Side-chain substitutions in a minibinder against a Hymenobacter lipoprotein

The site on this Hymenobacter lipoprotein poses a problem of mixed chemistry. Loops rich in aromatic and aliphatic side chains lie next to strands that carry both acidic and basic groups. A binder has to cover the nonpolar surface while leaving nearby charges and backbone groups with water or a suitable partner. Here an 80-residue helical minibinder is altered one residue at a time. All structures are predictions, and every verdict on binding is computed from their interfaces, not measured.

Target sequence, which may be one domain of the protein: MEPEPAPADTQAAFEADFSLQHQQQAFLPGMTQPELTVRLEELKYTFCPEGLMCFVGPSAWPELNVTDAQGRTQRVVFTPFNAQRVPSTAWLDTTSVRANNRRYVFTYQRWQIVKPLGRGVYPGKSDFTLWFRINRIGK

Starting binder sequence: GEEERLIKKLRDFILEYVGSPNAARVFVKAFRKIFEMKRKGENSPKVGSPHFINLKNLLDEKDYPELEKLKKEIMDYLSQ

Modelled complex:
Amino acid sequence: MEPEPAPADTQAAFEADFSLQHQQQAFLPGMTQPELTVRLEELKYTFCPEGLMCFVGPSAWPELNVTDAQGRTQRVVFTPFNAQRVPSTAWLDTTSVRANNRRYVFTYQRWQIVKPLGRGVYPGKSDFTLWFRINRIGK
Amino acid sequence: GEEERLIKKLRDFILEYVGSPNAARVFVKAFRKIFEMKRKGENSPKVGSPHFINLKNLLDEKDYPELEKLKKEIMDYLSQ
Repeated sequence: MEPEPAPADTQAAFEADFSLQHQQQAFLPGMTQPELTVRLEELKYTFCPEGLMCFVGPSAWPELNVTDAQGRTQRVVFTPFNAQRVPSTAWLDTTSVRANNRRYVFTYQRWQIVKPLGRGVYPGKSDFTLWFRINRIGK
Repeated sequence: GEEERLIKKLRDFILEYVGSPNAARVFVKAFRKIFEMKRKGENSPKVGSPHFINLKNLLDEKDYPELEKLKKEIMDYLSQ
């Protein structure tokens, strides 16, 4: 029996790493009057199960729904350019987002699958955890 | 040739339905290698088949008749 409801809402700090699962929402800097609300809305992926030969490596392609303090929503799509490589401590993609009359830099750092998978087994979207950081920039 | 025809169909499908030139480039490169395996008499169908699972994962696991037709054409060719 797979978990089926969206993961519980969470809080995250600006300028600190935080994670999201598919359909999970984070409030920044906290749930009381959040400055940004960020939801991992869509997740597309490729994967090479243990035991298979693949010429396309593993990758995770998140689309975030970002809501500002006034309730205005925008999409933030990451298309990581190193999708063929094993994730590392380096970031996978970064983009600027303008909201709340300021600029934020969103960093998509890495993805991971925390549960072991059997040989030949593909993950589902719920098996992924993606890591982000949001830095507030002046002006 | 047949391989170039199939590569064009694959590229066009990915550009239209996935909408990612990067995905198109990566999958085209992968299938060119798979076609090399076929020409060498290697087990290209075994290597080719999982790539369609990955392509379907990039399409939110939706069923597209166009993908199933493309898959059949490529897999039939690999199995000759």

At the start, the binder's second helix lies against target Thr46, Phe55, Val56 and Trp61. Its third helix meets the target loop from Leu52 to Val56, the stretch from Lys44 to Phe47, and Tyr122. Each trial is made on the best design so far and compared with it.

The first trial puts aspartate in place of Ala30, in the binder's second helix, and is computed to be strongly unfavorable. Ala30 rests against target Phe55, whereas the variant has no reliable predicted placement on the target. A carboxylate pressed against an aromatic ring would probably lose water without gaining a partner. Alanine stays.

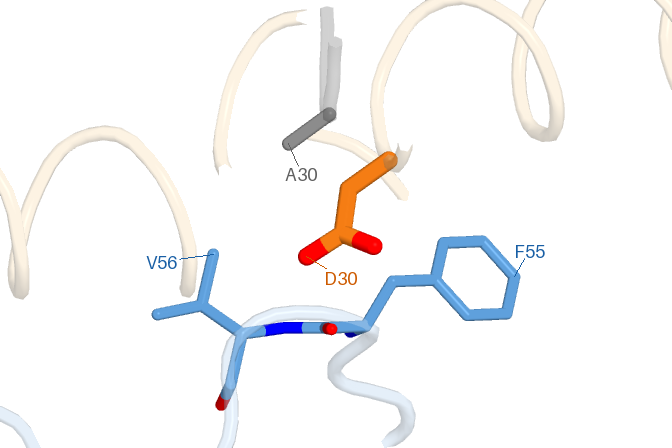
Aspartate in place of Ala30 near target Phe55 and Val56, with the old side chain gray, the new one orange and target residues blue. In every panel, a dashed line is a polar contact in that particular model; the text goes by what most predictions agree on, which may be fewer bonds.

Tyrosine in place of Ile34, a turn further along that helix, makes the binder much less likely to bind, by the model. Ile34 also touches target Phe55, and with tyrosine the complex cannot be predicted with confidence. The longer, rigid side chain may not fit where the compact isoleucine does, and the substitution is dropped.

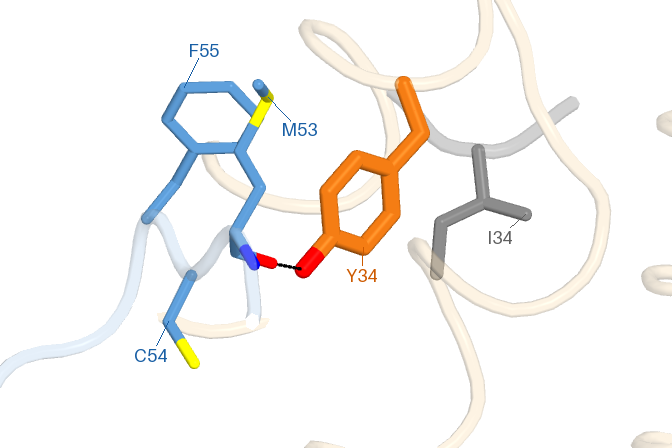
Tyrosine in place of Ile34, shown with target Met53, Cys54 and Phe55.

Glutamate in place of Lys46, in the binder's third helix, is computed to be highly favorable. Neither residue makes a lasting contact with the target. Elsewhere, binder Val18 now reaches target Trp61, and binder Glu61 meets target Lys125. The charge reversal might alter the stability of the helix or the electrostatics between the proteins, but the contacts do not establish a cause. Glu46 is carried forward.

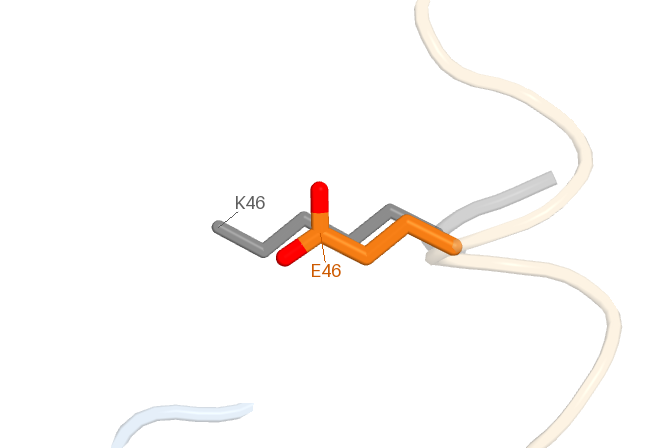
Glutamate in place of Lys46, with no target residue close enough to be drawn.

With phenylalanine in place of His51, also in the third helix, the design is far less likely to bind, by the model. His51 lies against target Cys54 and Val56 and hydrogen-bonds to the backbone of Phe55. Phenylalanine, whose ring cannot form that bond, holds no steady contact. Binder Val47 also parts from target Met53 and Phe55, and binder Pro50 loses its backbone hydrogen bond to target Tyr122. The histidine, which is retained, appears to seat this end of the helix.

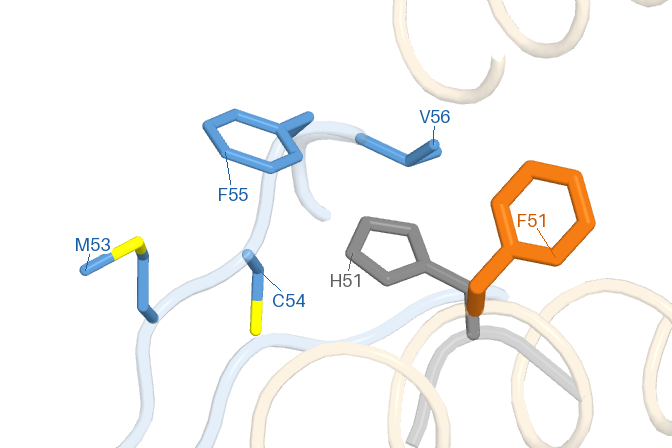
Phenylalanine in place of His51, shown with target Met53, Cys54, Phe55 and Val56.

Tyrosine in place of Asp60, in the loop after the binder's third helix, is computed to be favorable. In the best design so far, the aspartate forms a salt bridge with target Lys44. Tyrosine instead lies against target Glu42, Lys44 and Glu63 and hydrogen-bonds to Glu63 and Arg75. It plausibly suits this mixed patch because its ring can cover the carbon stems of charged side chains while its hydroxyl both donates and accepts hydrogen bonds. Binder Asn22 also gains contact with target Phe81, while binder Val18 leaves target Trp61. Tyr60 joins the design.

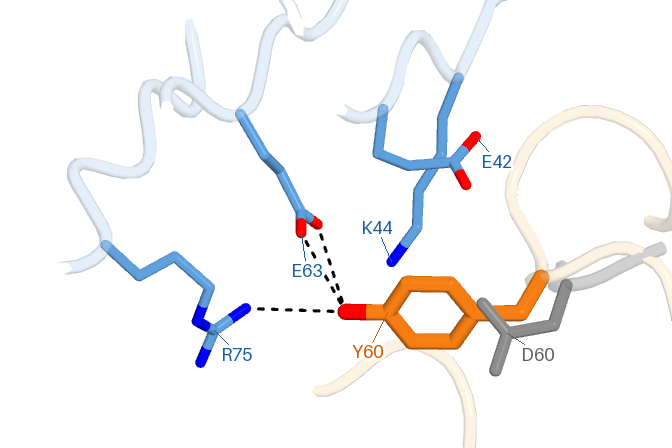
Tyrosine in place of Asp60, shown with target Glu42, Lys44, Glu63 and Arg75.

The next trial, arginine in place of Asn22 early in the binder's second helix, is computed to be unfavorable by a wide margin. Both residues touch target Phe81, but only asparagine hydrogen-bonds to target Asn82. Binder Val18 regains target Trp61, yet binder Val47 loses target Met53 and Phe55, and binder Tyr60 loses its bond to target Arg75. These distant changes suggest that the long side chain shifts the whole binder. Asparagine remains.

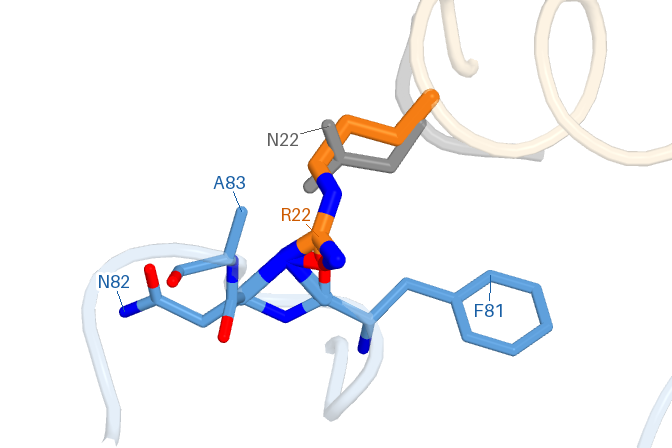
Arginine in place of Asn22, shown with target Phe81, Asn82 and Ala83.

Aspartate in place of Asn54, in the binder's third helix, leaves the design less likely to bind, by the model. Either residue contacts target Thr46 and hydrogen-bonds to the backbone of Phe47, so the local contacts do not explain the difference. Further off, binder Val47 loses target Met53 and Phe55, although binder His51 gains packing against target Phe55 and binder Val18 against target Trp61. A charge may be costlier to shield from water here than a neutral amide, and Asn54 is kept.

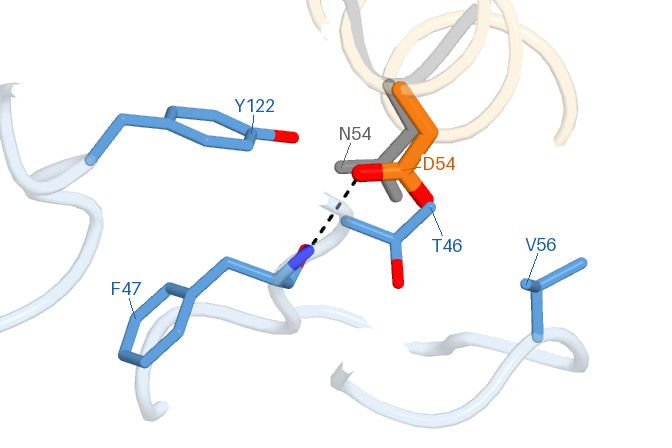
Aspartate in place of Asn54, shown with target Thr46, Phe47, Val56 and Tyr122.

A strongly unfavorable result is computed for tyrosine in place of Phe27, in the binder's second helix. Phenylalanine touches target Thr46 and Val56, while tyrosine keeps only Val56, and binder Asn22 slips off target Phe81. The added hydroxyl finds no hydrogen-bond partner on the target and probably crowds a close fit. The design keeps Phe27.

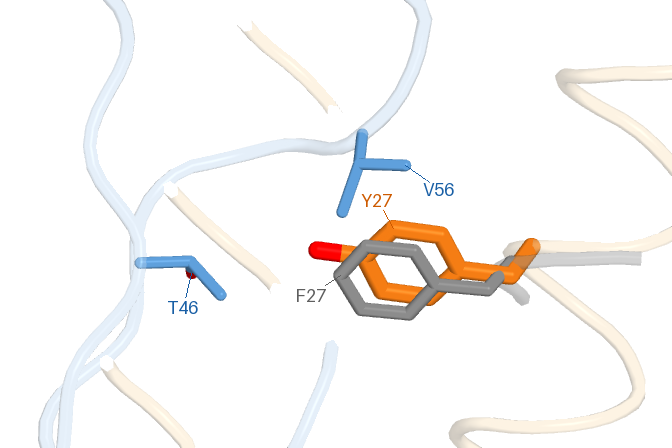
Tyrosine in place of Phe27, shown with target Thr46 and Val56.

Glutamine in place of binder His51 is computed to be unfavorable. It hydrogen-bonds to the backbone of target Met53 instead of Phe55 and gives up the packing against Cys54 and Val56. Binder Phe27 loses target Thr46 and binder Pro50 its bond to target Tyr122, though binder Val18 picks up target Trp61. The penalty is milder than with phenylalanine, which suggests that hydrogen bonding helps here but does not replace the shape of the imidazole ring. Histidine stays.

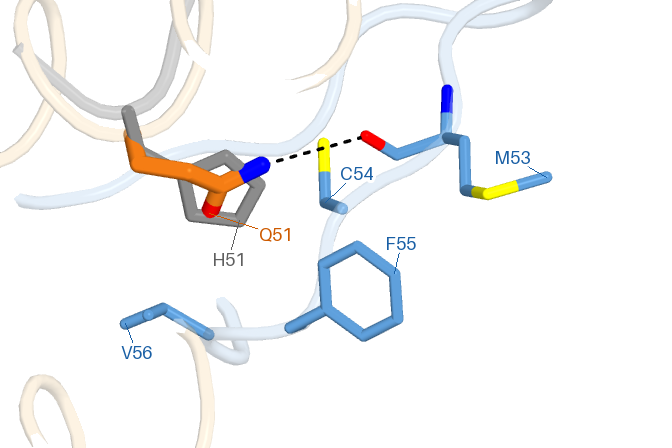
Glutamine in place of His51, shown with target Met53, Cys54, Phe55 and Val56.

A binder with leucine in place of Tyr60 is much less likely to bind, by the model. Leucine still rests on target Glu42 and Lys44, but it loses Glu63 and cannot hydrogen-bond to that residue or to Arg75. Taken with the aspartate comparison, this implies that the patch rewards reach and a polar tip together, more than charge or nonpolar bulk alone. Tyr60 is retained.

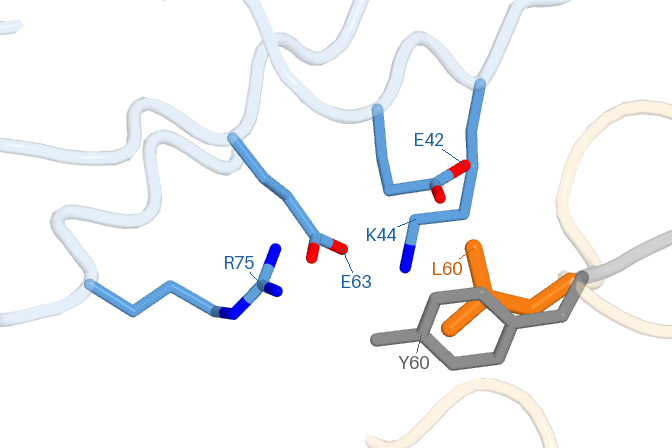
Leucine in place of Tyr60, shown with target Glu42, Lys44, Glu63 and Arg75.

For tyrosine in place of binder His51, the computed effect is strongly unfavorable. Histidine's hold on target Cys54, Phe55 and Val56 gives way to a complex with no dependable arrangement. Tyrosine can donate a hydrogen bond, but its hydroxyl presumably lies too far out to serve the same backbone group. The substitution is discarded.

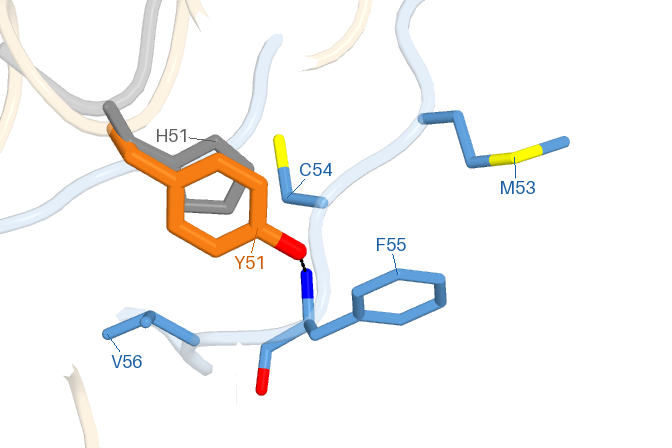
Tyrosine in place of His51, shown with target Met53, Cys54, Phe55 and Val56.

Tyrosine in place of Pro50, in the binder's third helix, makes the design more likely to bind, by the model. Both residues touch target Leu52. The backbone hydrogen bond to target Tyr122 disappears, while neighboring binder His51 now also packs against target Phe55. The aromatic ring may cover the leucine more fully, or removing proline may let the helix settle, and the contacts do not separate these possibilities. Tyr50 is carried forward.

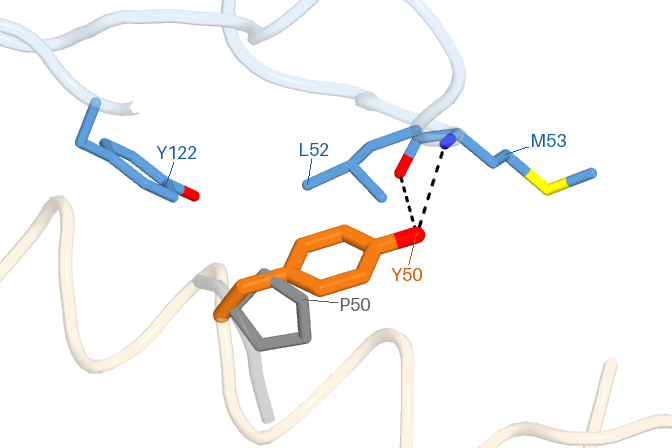
Tyrosine in place of Pro50, shown with target Leu52, Met53 and Tyr122.

Serine in place of Val47, a turn earlier in the same helix, is computed to be unfavorable. Valine sits against target Met53 and Phe55, which serine only grazes. A new contact between binder Asn54 and target Tyr122 does not make up the difference. The smaller, polar side chain probably leaves this nonpolar surface poorly covered, so valine stays.

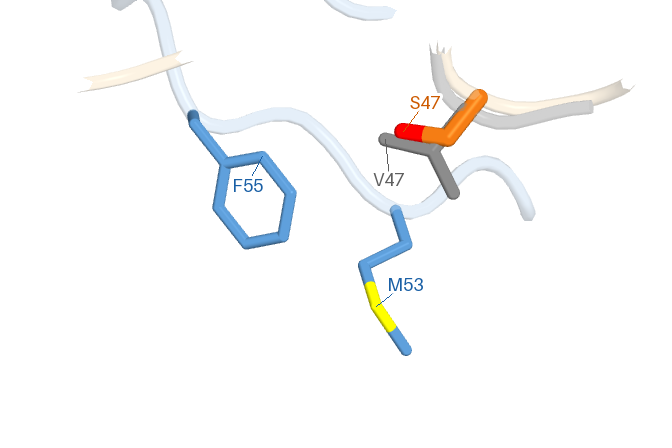
Serine in place of Val47, shown with target Met53 and Phe55.

By the model, tryptophan in place of binder His51 makes binding far less likely. Histidine packs against target Cys54, Phe55 and Val56 and bonds to the Phe55 backbone, whereas the tryptophan variant cannot be placed with any certainty. Indole also offers a ring NH donor, so size and donor position are the likely obstacles. His51 remains.

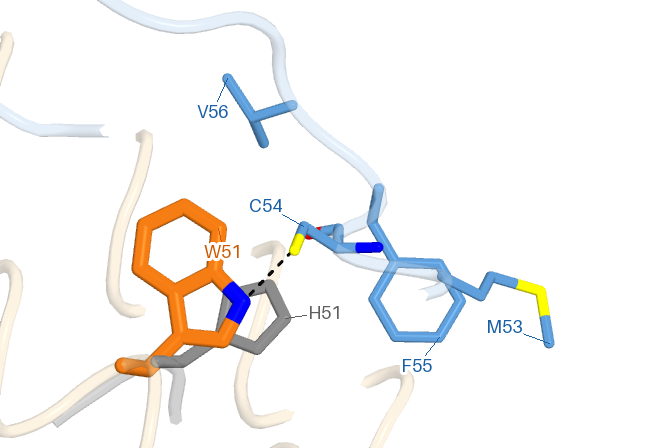
Tryptophan in place of His51, shown with target Met53, Cys54, Phe55 and Val56.

Proline in place of binder Asn22 is computed to be unfavorable. In the best design so far, asparagine both touches target Phe81 and hydrogen-bonds to its backbone. Proline keeps only the packing, and binder Val26 loses its own contact with that target residue. Like arginine, proline forfeits a hydrogen bond to this loop, which suggests that the short amide matters. Asn22 is kept.

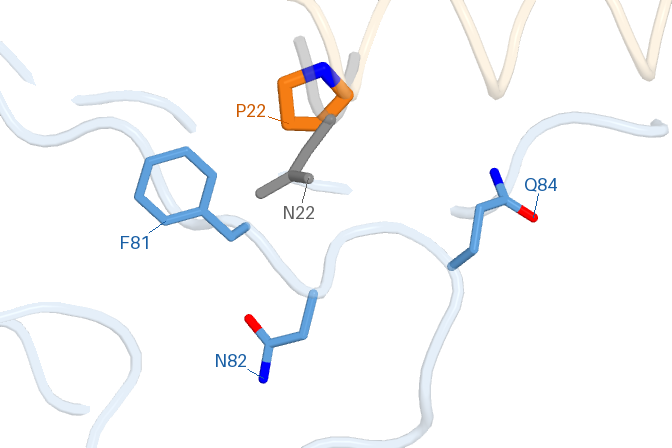
Proline in place of Asn22, shown with target Phe81, Asn82 and Gln84.

With tryptophan in place of binder Ala30, the computed result is strongly unfavorable. The alanine contact with target Phe55 gives way to a complex that cannot be modelled confidently. Since a large aromatic residue and a small charged one both fare badly, the space beside Phe55 seems to admit little more than a methyl group. Alanine is retained.

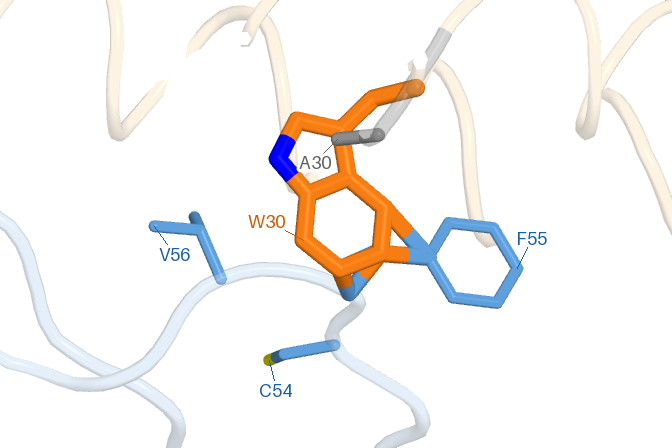
Tryptophan in place of Ala30, shown with target Cys54, Phe55 and Val56.

The best design overall carries Glu46, Tyr50 and Tyr60. By the model it is far more likely to bind than the starting design, and its interface is predicted with confidence.

Final binder sequence: GEEERLIKKLRDFILEYVGSPNAARVFVKAFRKIFEMKRKGENSPEVGSYHFINLKNLLYEKDYPELEKLKKEIMDYLSQ

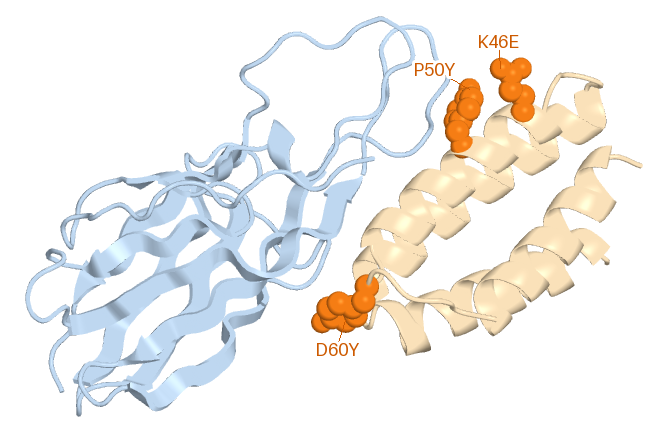
The final complex, with the target pale blue, the binder pale orange and the side chains that differ from the start as orange spheres.

For this target, the predictions favor a close, largely nonpolar fit around Met53, Phe55 and Val56, supplied by binder Phe27, Ala30, Ile34 and Val47. They favor precisely placed hydrogen bonds to the target backbone, from binder His51 to Phe55, from binder Asn54 to Phe47 and from binder Asn22 to Phe81. Tyrosine is preferred at binder position 50, beside target Leu52, and at position 60, where it spans the target's charged patch of Glu42, Lys44, Glu63 and Arg75. Glutamate is favored over lysine at binder position 46, although it makes no steady contact.

The predictions argue against added bulk at binder positions 27, 30 and 34, negative charge at 30 and 54, a small polar residue at 47, and arginine or proline at 22. They also disfavor a purely aliphatic side chain at 60 and every tested replacement for His51, especially the larger aromatic rings.